User: The target is elongation factor P, a bacterial translation protein, and the binder is a nanobody.

Target sequence: MSVITPNQFKRGAKIELDGEPYAVVEYLHIKCGRGGANVRTKVKSLRTGAVIERTFKSDEKIKQPDFEEKEMQYMYSDGEKFYFMDTQSYEQIEIGTDGVGDNYLFMPENIMVSVQIFNGQPIGIDLPNFVELEVTETDPGLKGDTVSGGSKPATVSTGGTVNVPLFINIGDVLKIDTREQIYMERVRTAR

Starting nanobody: QVQLQESGGGLVQPGGSLRLSCAASGFTISTSNMGWFRQAPGKEREFVAASFGKAGPTNYADSVKGRFTISTDNAKNTVYLQMNSLNSGDTAVYYCAAVLSDSGSDGGSIFEPYWGQGTQVTVSS

A model of the two together, with the target as the first chain:
């Protein structure tokens, strides 16, 4: 078990508050004369994503969570849980829908993910920053369409929806930013 | 006590077939996640195939898809790996692995595997 003081904060530092894991998003040191300073801090829950503001004394000892990340392969879902496997050790992890969130909309089978573990319990996953997914539904692309700036919705093989340029067709493979859930480019055209 | 005993390895010519068996004791395979891994000399152990219990799916590494088939015989508590169209890249020690079902967790759960001792498969020209 380790501790951190707000004097040691940097973006992404992990802290435990009221038994829950948070990451430091922003911090501001406020000098208050003799006896030390305060640190006004915004922290994001690693379980829920909620951002809260908390002010600490700069020398306050704050518990760091037992938090780790493991690279695992997504194997399948049964509609209620998602199953992940370490491809070298065969260690397996199951995570419910709350832990996966809307990532499932852009999570193809066999993709490698980072599984987040707090106090020995899986609480969530991070997808790779980019994924390549095939378009399964969209309006037909128009040959010779010159409408610049136009966009249309497209559904990808995992069920997610992104806005795409009008030249995108069913069967095209797209590079998608999983953080913003947006179209980046077409990496392969349909045959 | 949980034990996994592989058998069925051996020497085979390219294009040939073998069936590996993994007899399990100390637990029931029908509710467990059974798998096959392999390790070639000088390489890391790699995933080959899995059969997920409770009527879950099967899954295969890309390198063996279409050539290998995992199956189970619940009455014999045994899992099999049928290997067809073998080539020199399939030469390895093959390991059976099991992840036992652990009921009672409502959140995320982590399951550690049990391993067999391995059986050698050699594909020679």

Where is the site?

Reply: It lies mainly along the target's strands at Gln73 to Ser77 and Tyr90 to Glu94, plus nearby loops. Numbering runs sequentially along each chain, without an antibody scheme. All structures and effects here are computed predictions, unconfirmed by experiment. Each mutant is compared with the current lead, initially the starting nanobody.

User: What does p.Val99Asn/p.Ile110Tyr do in CDR3?

Reply: Predicted binding is weaker. In the starting design, Val99 rests on the target's Tyr90 and Gln92, and Ile110 on its Glu91, Ile93 and Pro122. The mutant has no reliable pose, so added polarity and bulk are only possible explanations.

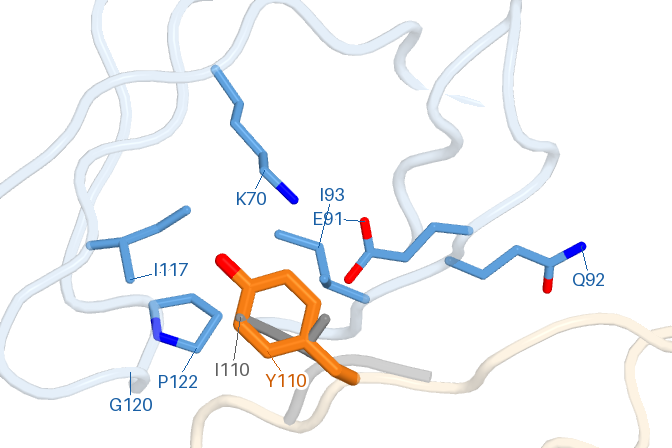
Position 110 with p.Ile110Tyr near target Glu91, Ile93 and Pro122, with the old side chain gray, the new one orange and target residues blue. Each close-up shows one of several predicted models, with close polar atoms joined by dashes; some don't hold up in repeat predictions, and the text doesn't count them.

User: And p.Pro57Arg in CDR2?

Reply: It is predicted to boost binding greatly and becomes the current lead. Proline lies against target Tyr76, whereas the long, positive arginine forms a salt bridge with target Glu109. That pairing probably helps, as may a new hydrogen bond from binder Asn33 to Tyr76.

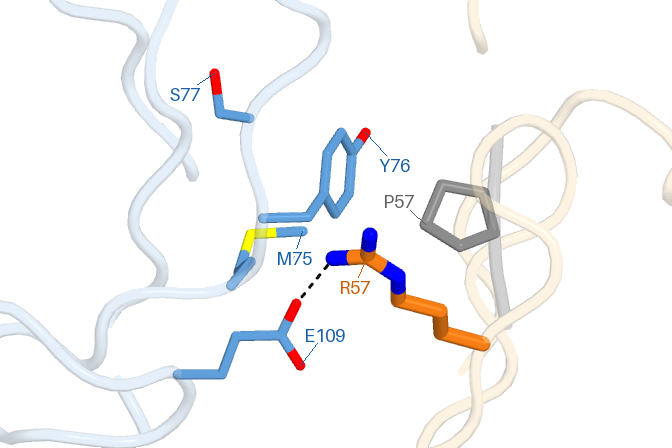
The p.Pro57Arg substitution beside target Tyr76 and Glu109.

User: What about p.Ser109Thr/p.Glu112Lys?

Reply: This mutant is less likely to bind, by the model. In CDR3, Lys112 replaces a like-charge encounter with target Glu91 by a salt bridge, but Thr109 loses serine's backbone hydrogen bonding with target Glu94. That loss may outweigh the better charge match.

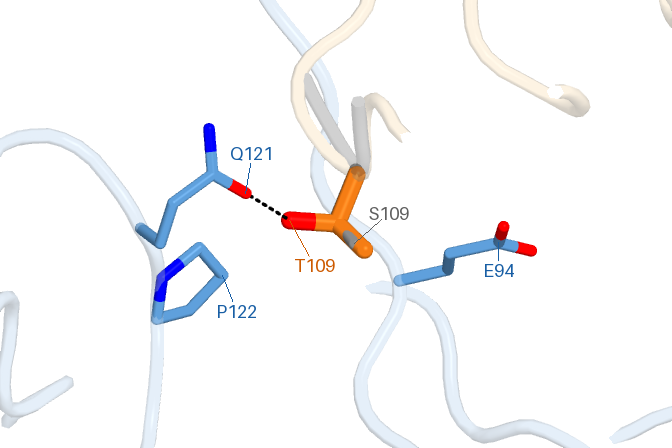
The p.Ser109Thr substitution near target Glu94, Gln121 and Pro122.

User: How does p.Ile110Leu/p.Glu112Lys fare?

Reply: Predicted binding is much weaker. Lys112 again pairs with target Glu91, but Leu110 lacks isoleucine's contacts with target Ile93 and Pro122. Leucine is similarly hydrophobic but branches differently, so shape may matter here.

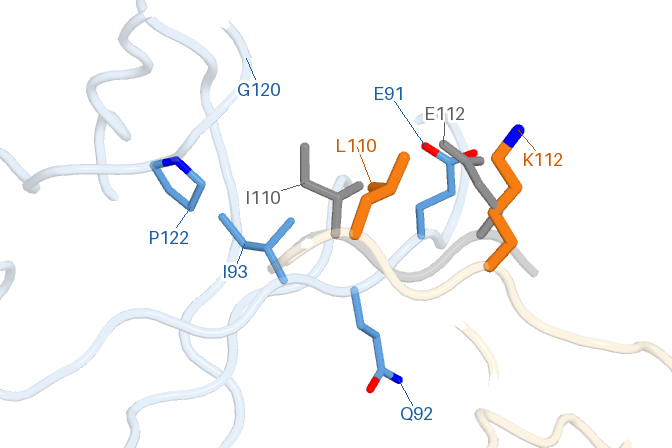
The p.Ile110Leu/p.Glu112Lys pair near target Glu91, Ile93 and Pro122.

User: What happens with p.Phe52Tyr/p.Glu112Asp?

Reply: Predicted binding is essentially unchanged, and the current lead stays. In CDR2, Tyr52 keeps the ring's contacts with target Met75 and Tyr76, though not Met85. Asp112 still puts a negative charge near target Glu91, so the chemistry changes little.

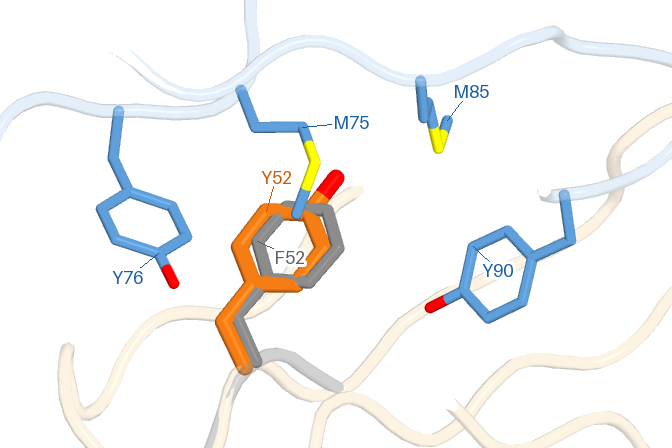
The p.Phe52Tyr substitution among target Met75, Tyr76 and Met85.

User: And p.Phe111Leu/p.Glu112Lys?

Reply: The pair is predicted to be very harmful. Leu111 retains backbone bonding with target Gln92 but loses contact with target Ile93, and binder Arg57 no longer packs against target Glu109. The smaller side chain may seat CDR3 less well, despite Lys112's salt bridge.

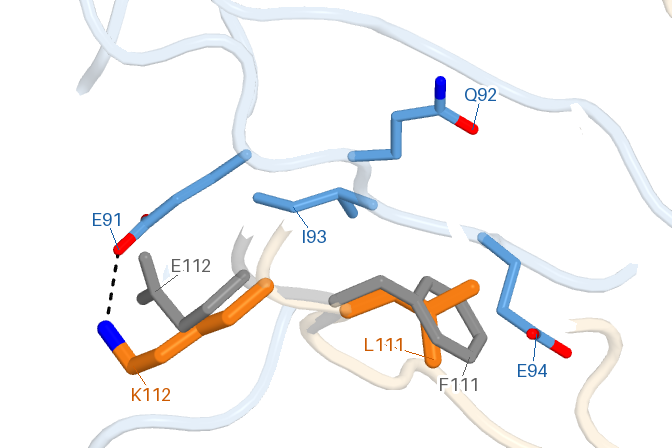
The p.Phe111Leu/p.Glu112Lys pair along target Glu91 to Glu94.

User: What about p.Gly108Asp/p.Ile110Gln?

Reply: Predicted binding is far weaker, with no dependable pose. Gly108 only grazes target Glu94, but an aspartate there could be repelled, while glutamine makes the hydrophobic position 110 polar. Either might be responsible.

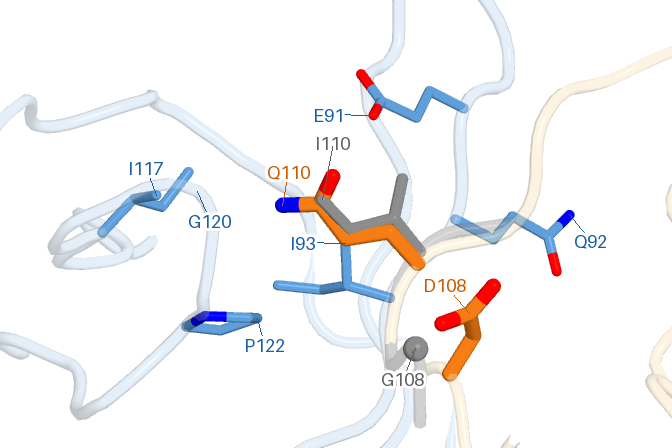
The p.Gly108Asp/p.Ile110Gln pair, with target Glu91, Ile93 and Pro122 drawn.

User: What does p.Gly35Asn/p.Phe52Met do?

Reply: Predicted binding is stronger, making this the current lead. In CDR1, Gly35 only brushes target Tyr90, whereas Asn35 hydrogen-bonds to target Tyr76. Flexible Met52 keeps Tyr76 and trades the target's Met75 and Met85 for Ser77, Asp78 and Tyr83. The whole pose shifts, leaving binder Arg57 without its salt bridge, and neither substitution can take sole credit.

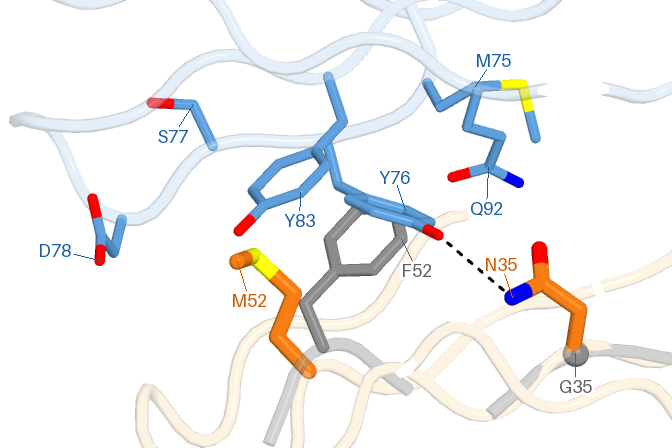
The p.Gly35Asn/p.Phe52Met pair near target Tyr76, Ser77, Asp78 and Tyr83, with the old binder laid onto the new pose.

User: How about p.Arg57Leu/p.Pro113Phe?

Reply: This is predicted to diminish binding sharply. Leu57 sets a hydrophobic group against target Asp78, which arginine only skims, and Phe113 in CDR3 touches target Tyr90 as proline does. Binder Asn35 loses its bond to target Tyr76, perhaps because removing the charge or proline's rigidity unsettles the pose.

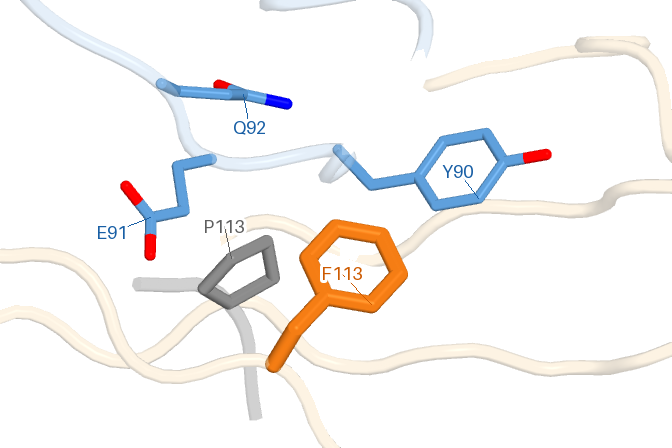
The p.Pro113Phe substitution beside target Tyr90, Glu91 and Gln92.

User: And p.Asn33Asp/p.Phe111Leu?

Reply: Predicted binding is weaker. Asp33 in CDR1 still touches target Tyr76, but binder Asn35's bond to that residue disappears. Leu111 exchanges contact with target Glu94 for Gln92. The added negative charge or the missing ring could be the cause.

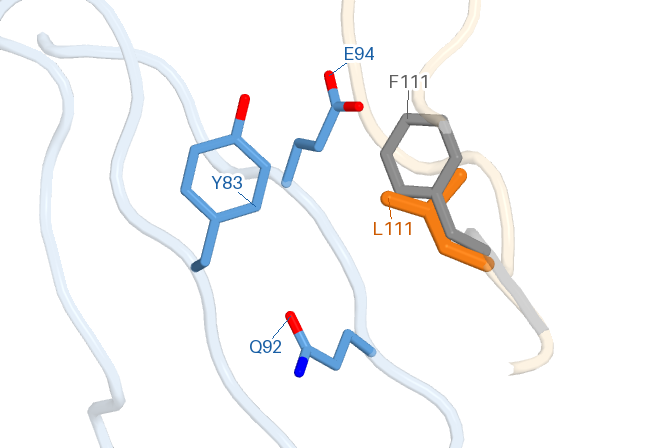
The p.Phe111Leu substitution near target Tyr83, Gln92 and Glu94.

User: What does p.Ser101Pro do?

Reply: It is predicted to be harmless, without improving on the current lead. Both residues touch target Tyr83, suggesting this CDR3 position does not need its hydroxyl.

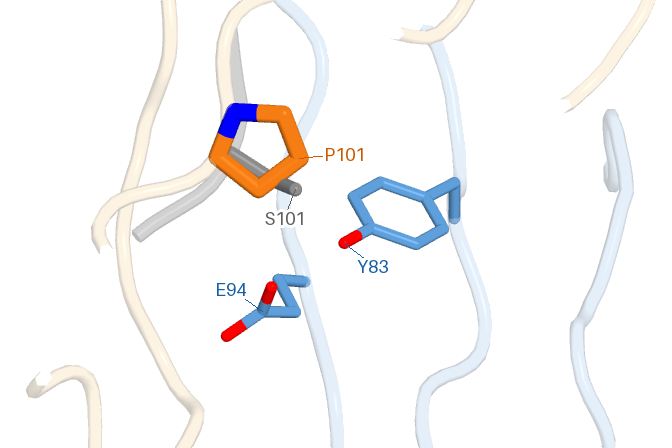
The p.Ser101Pro substitution near target Tyr83 and Glu94.

User: What about p.Val99Tyr/p.Glu112Lys?

Reply: The mutant is more likely to bind, by the model, and becomes the current lead. Tyr99 keeps valine's contact with target Gln92 and reaches far enough to hydrogen-bond to the backbone of target Tyr90. Lys112 turns repulsion from target Glu91 into a salt bridge. Its earlier setbacks may therefore reflect its partner substitutions, though it is never tested alone.

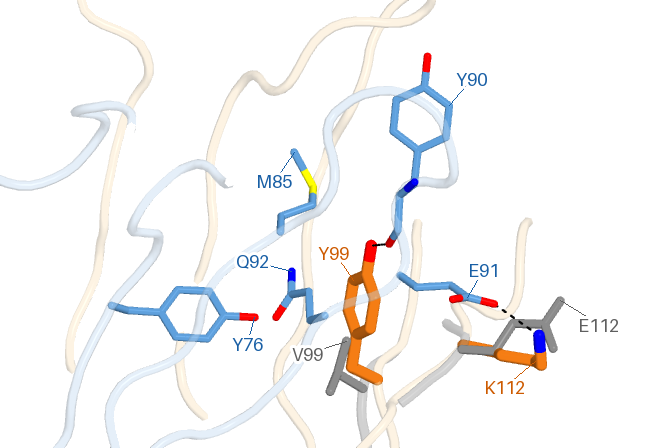
The p.Val99Tyr/p.Glu112Lys pair beside target Tyr90, Glu91 and Gln92.

User: And p.Ser109Asn?

Reply: Predicted binding holds about level, so the current lead stands. Asn109 preserves the backbone pairing with target Glu94 and adds a hydrogen bond to target Gln121, which brings no evident benefit.

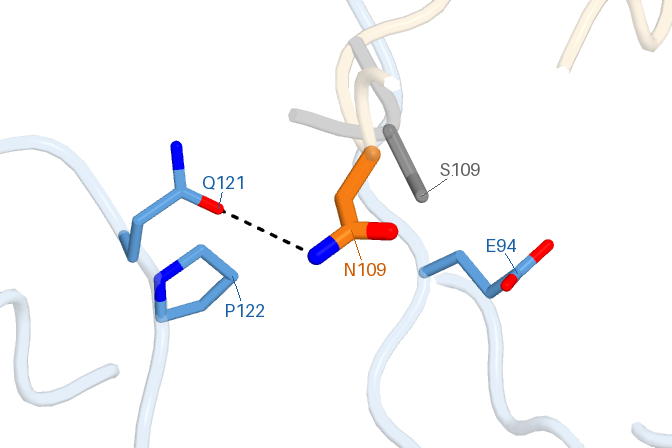
The p.Ser109Asn substitution near target Glu94 and Gln121.

User: How does p.Asn59Tyr/p.Ile110Val fare?

Reply: It is predicted to be harmful. In CDR2, Asn59 hydrogen-bonds to the target's Met75 backbone and Asn110, whereas bulkier tyrosine bonds to its Ser77 backbone. The shorter Val110 touches target Ile93 instead of Glu91, and binder Lys112's salt bridge disappears. Either set of losses could matter.

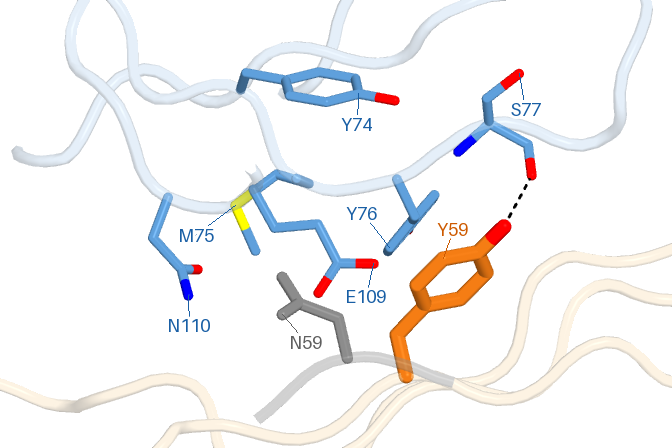
The p.Asn59Tyr substitution among target Met75, Ser77, Glu109 and Asn110.

User: What happens with p.Arg57Lys/p.Asn59His?

Reply: Predicted binding is weaker. Lys57 bonds to the target backbone at Asp78 rather than arginine's Ser77, while His59 keeps asparagine's hydrogen bonds. These contacts do not explain the decline.

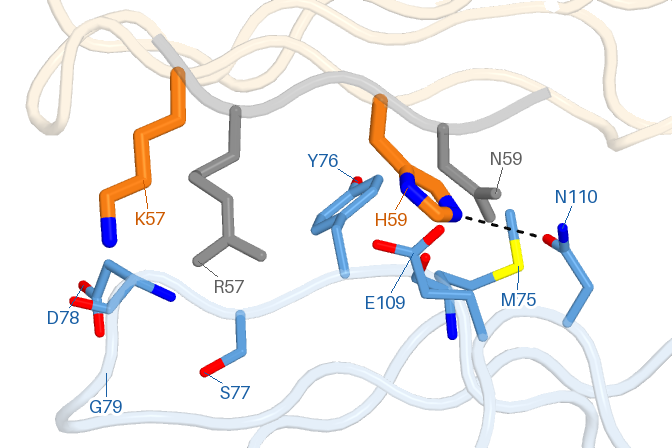
The p.Arg57Lys/p.Asn59His pair near target Met75, Ser77, Asp78 and Asn110.

User: And p.Ala50Gly/p.Ser109Met?

Reply: Predicted binding scarcely changes, and neither substitution is kept. Gly50 in CDR2 gives up most of alanine's contact with target Tyr76. Met109 retains the pairing with target Glu94, suggesting that the backbone does the main work there.

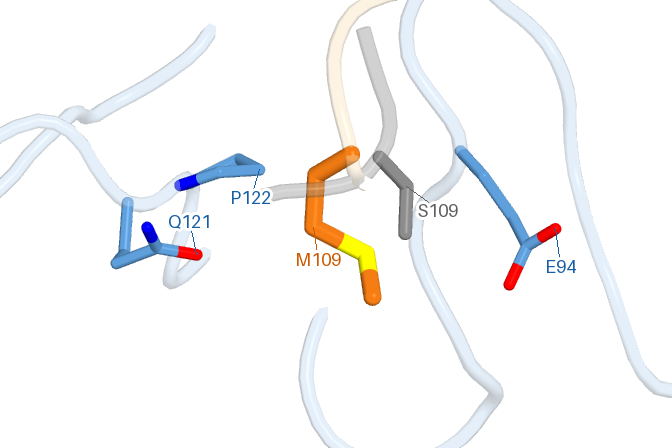
The p.Ser109Met substitution near target Glu94, Gln121 and Pro122.

User: What about p.Tyr99Glu/p.Ser109Gln?

Reply: The model makes this mutant far less likely to bind and finds no trustworthy pose. Glu99 removes the ring that meets target Tyr90 and Gln92 and adds negative charge near an acidic strand. Since position 109 tolerates asparagine and methionine, glutamate is the likelier cause, though unproven.

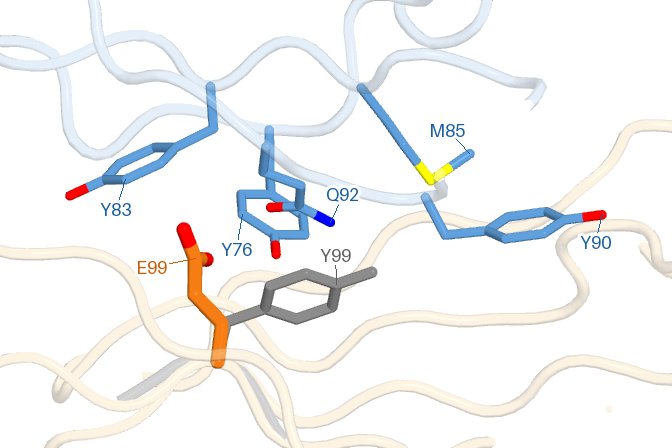
The p.Tyr99Glu substitution near target Tyr90 and Gln92, with the mutant laid onto the earlier design's pose.

User: What does p.Gly107Tyr/p.Phe111Leu do?

Reply: It is predicted to diminish binding. Gly107 in CDR3 has no stable contact, while tyrosine reaches the target's Ile95, Gly96, Asp98 and Gly99. Leu111, however, loses target Glu94. Every mutant carrying this leucine falls back, which suggests the phenylalanine ring matters, although the change is never isolated.

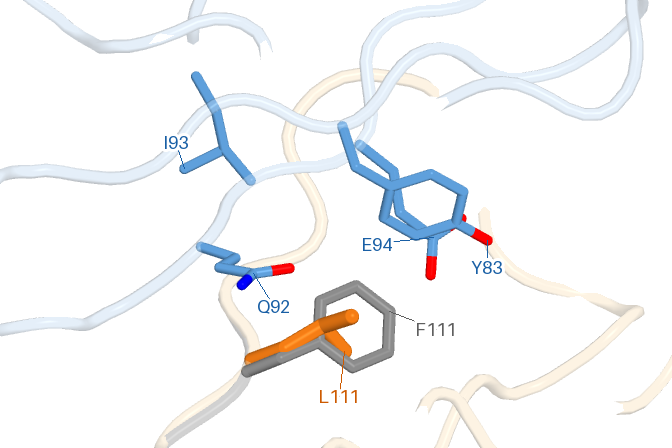
The p.Phe111Leu substitution beside target Tyr83, Gln92 and Glu94.

User: Which design comes out best overall?

Reply: The one carrying p.Gly35Asn/p.Phe52Met/p.Pro57Arg/p.Val99Tyr/p.Glu112Lys. Its predicted binding is much stronger than the starting nanobody's, and its interface is modelled with confidence.

Final sequence: QVQLQESGGGLVQPGGSLRLSCAASGFTISTSNMNWFRQAPGKEREFVAASMGKAGRTNYADSVKGRFTISTDNAKNTVYLQMNSLNSGDTAVYYCAAYLSDSGSDGGSIFKPYWGQGTQVTVSS

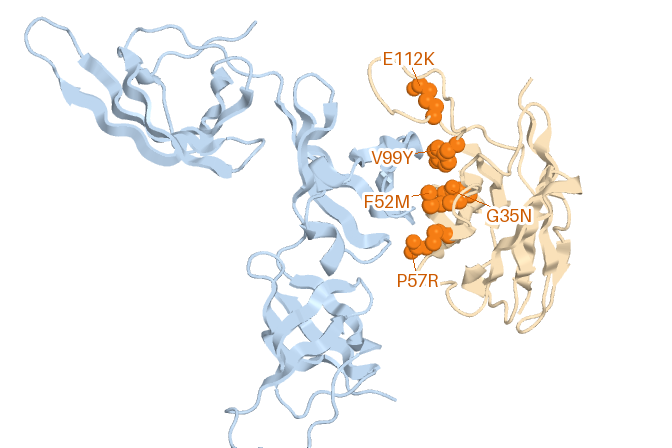
The final complex, with the target pale blue, the binder pale orange and side chains that differ from the start as orange spheres.

User: What does this target want from a binder?

Reply: The predictions favor a CDR3 that pairs its backbone with target Gln92 and Glu94, through binder positions 111 and 109. The side chains favored nearby are isoleucine at 110, phenylalanine at 111, and tyrosine at 99 together with lysine at 112, opposite target Glu91. Binder Phe37, Pro113 and Trp115 pack around target Tyr90.

Around target Met75 to Asp78, they favor hydrogen-bonding asparagines at binder positions 35 and 59, flexible methionine at 52 and arginine at 57. Positions 101 and 109 allow some variation.

They disfavor replacing binder Ile110 or Phe111, even conservatively, disrupting the backbone pairing, or adding acidic residues near this acidic surface. Most of these preferences are inferred from paired substitutions, and only arginine at 57 shows a predicted gain on its own.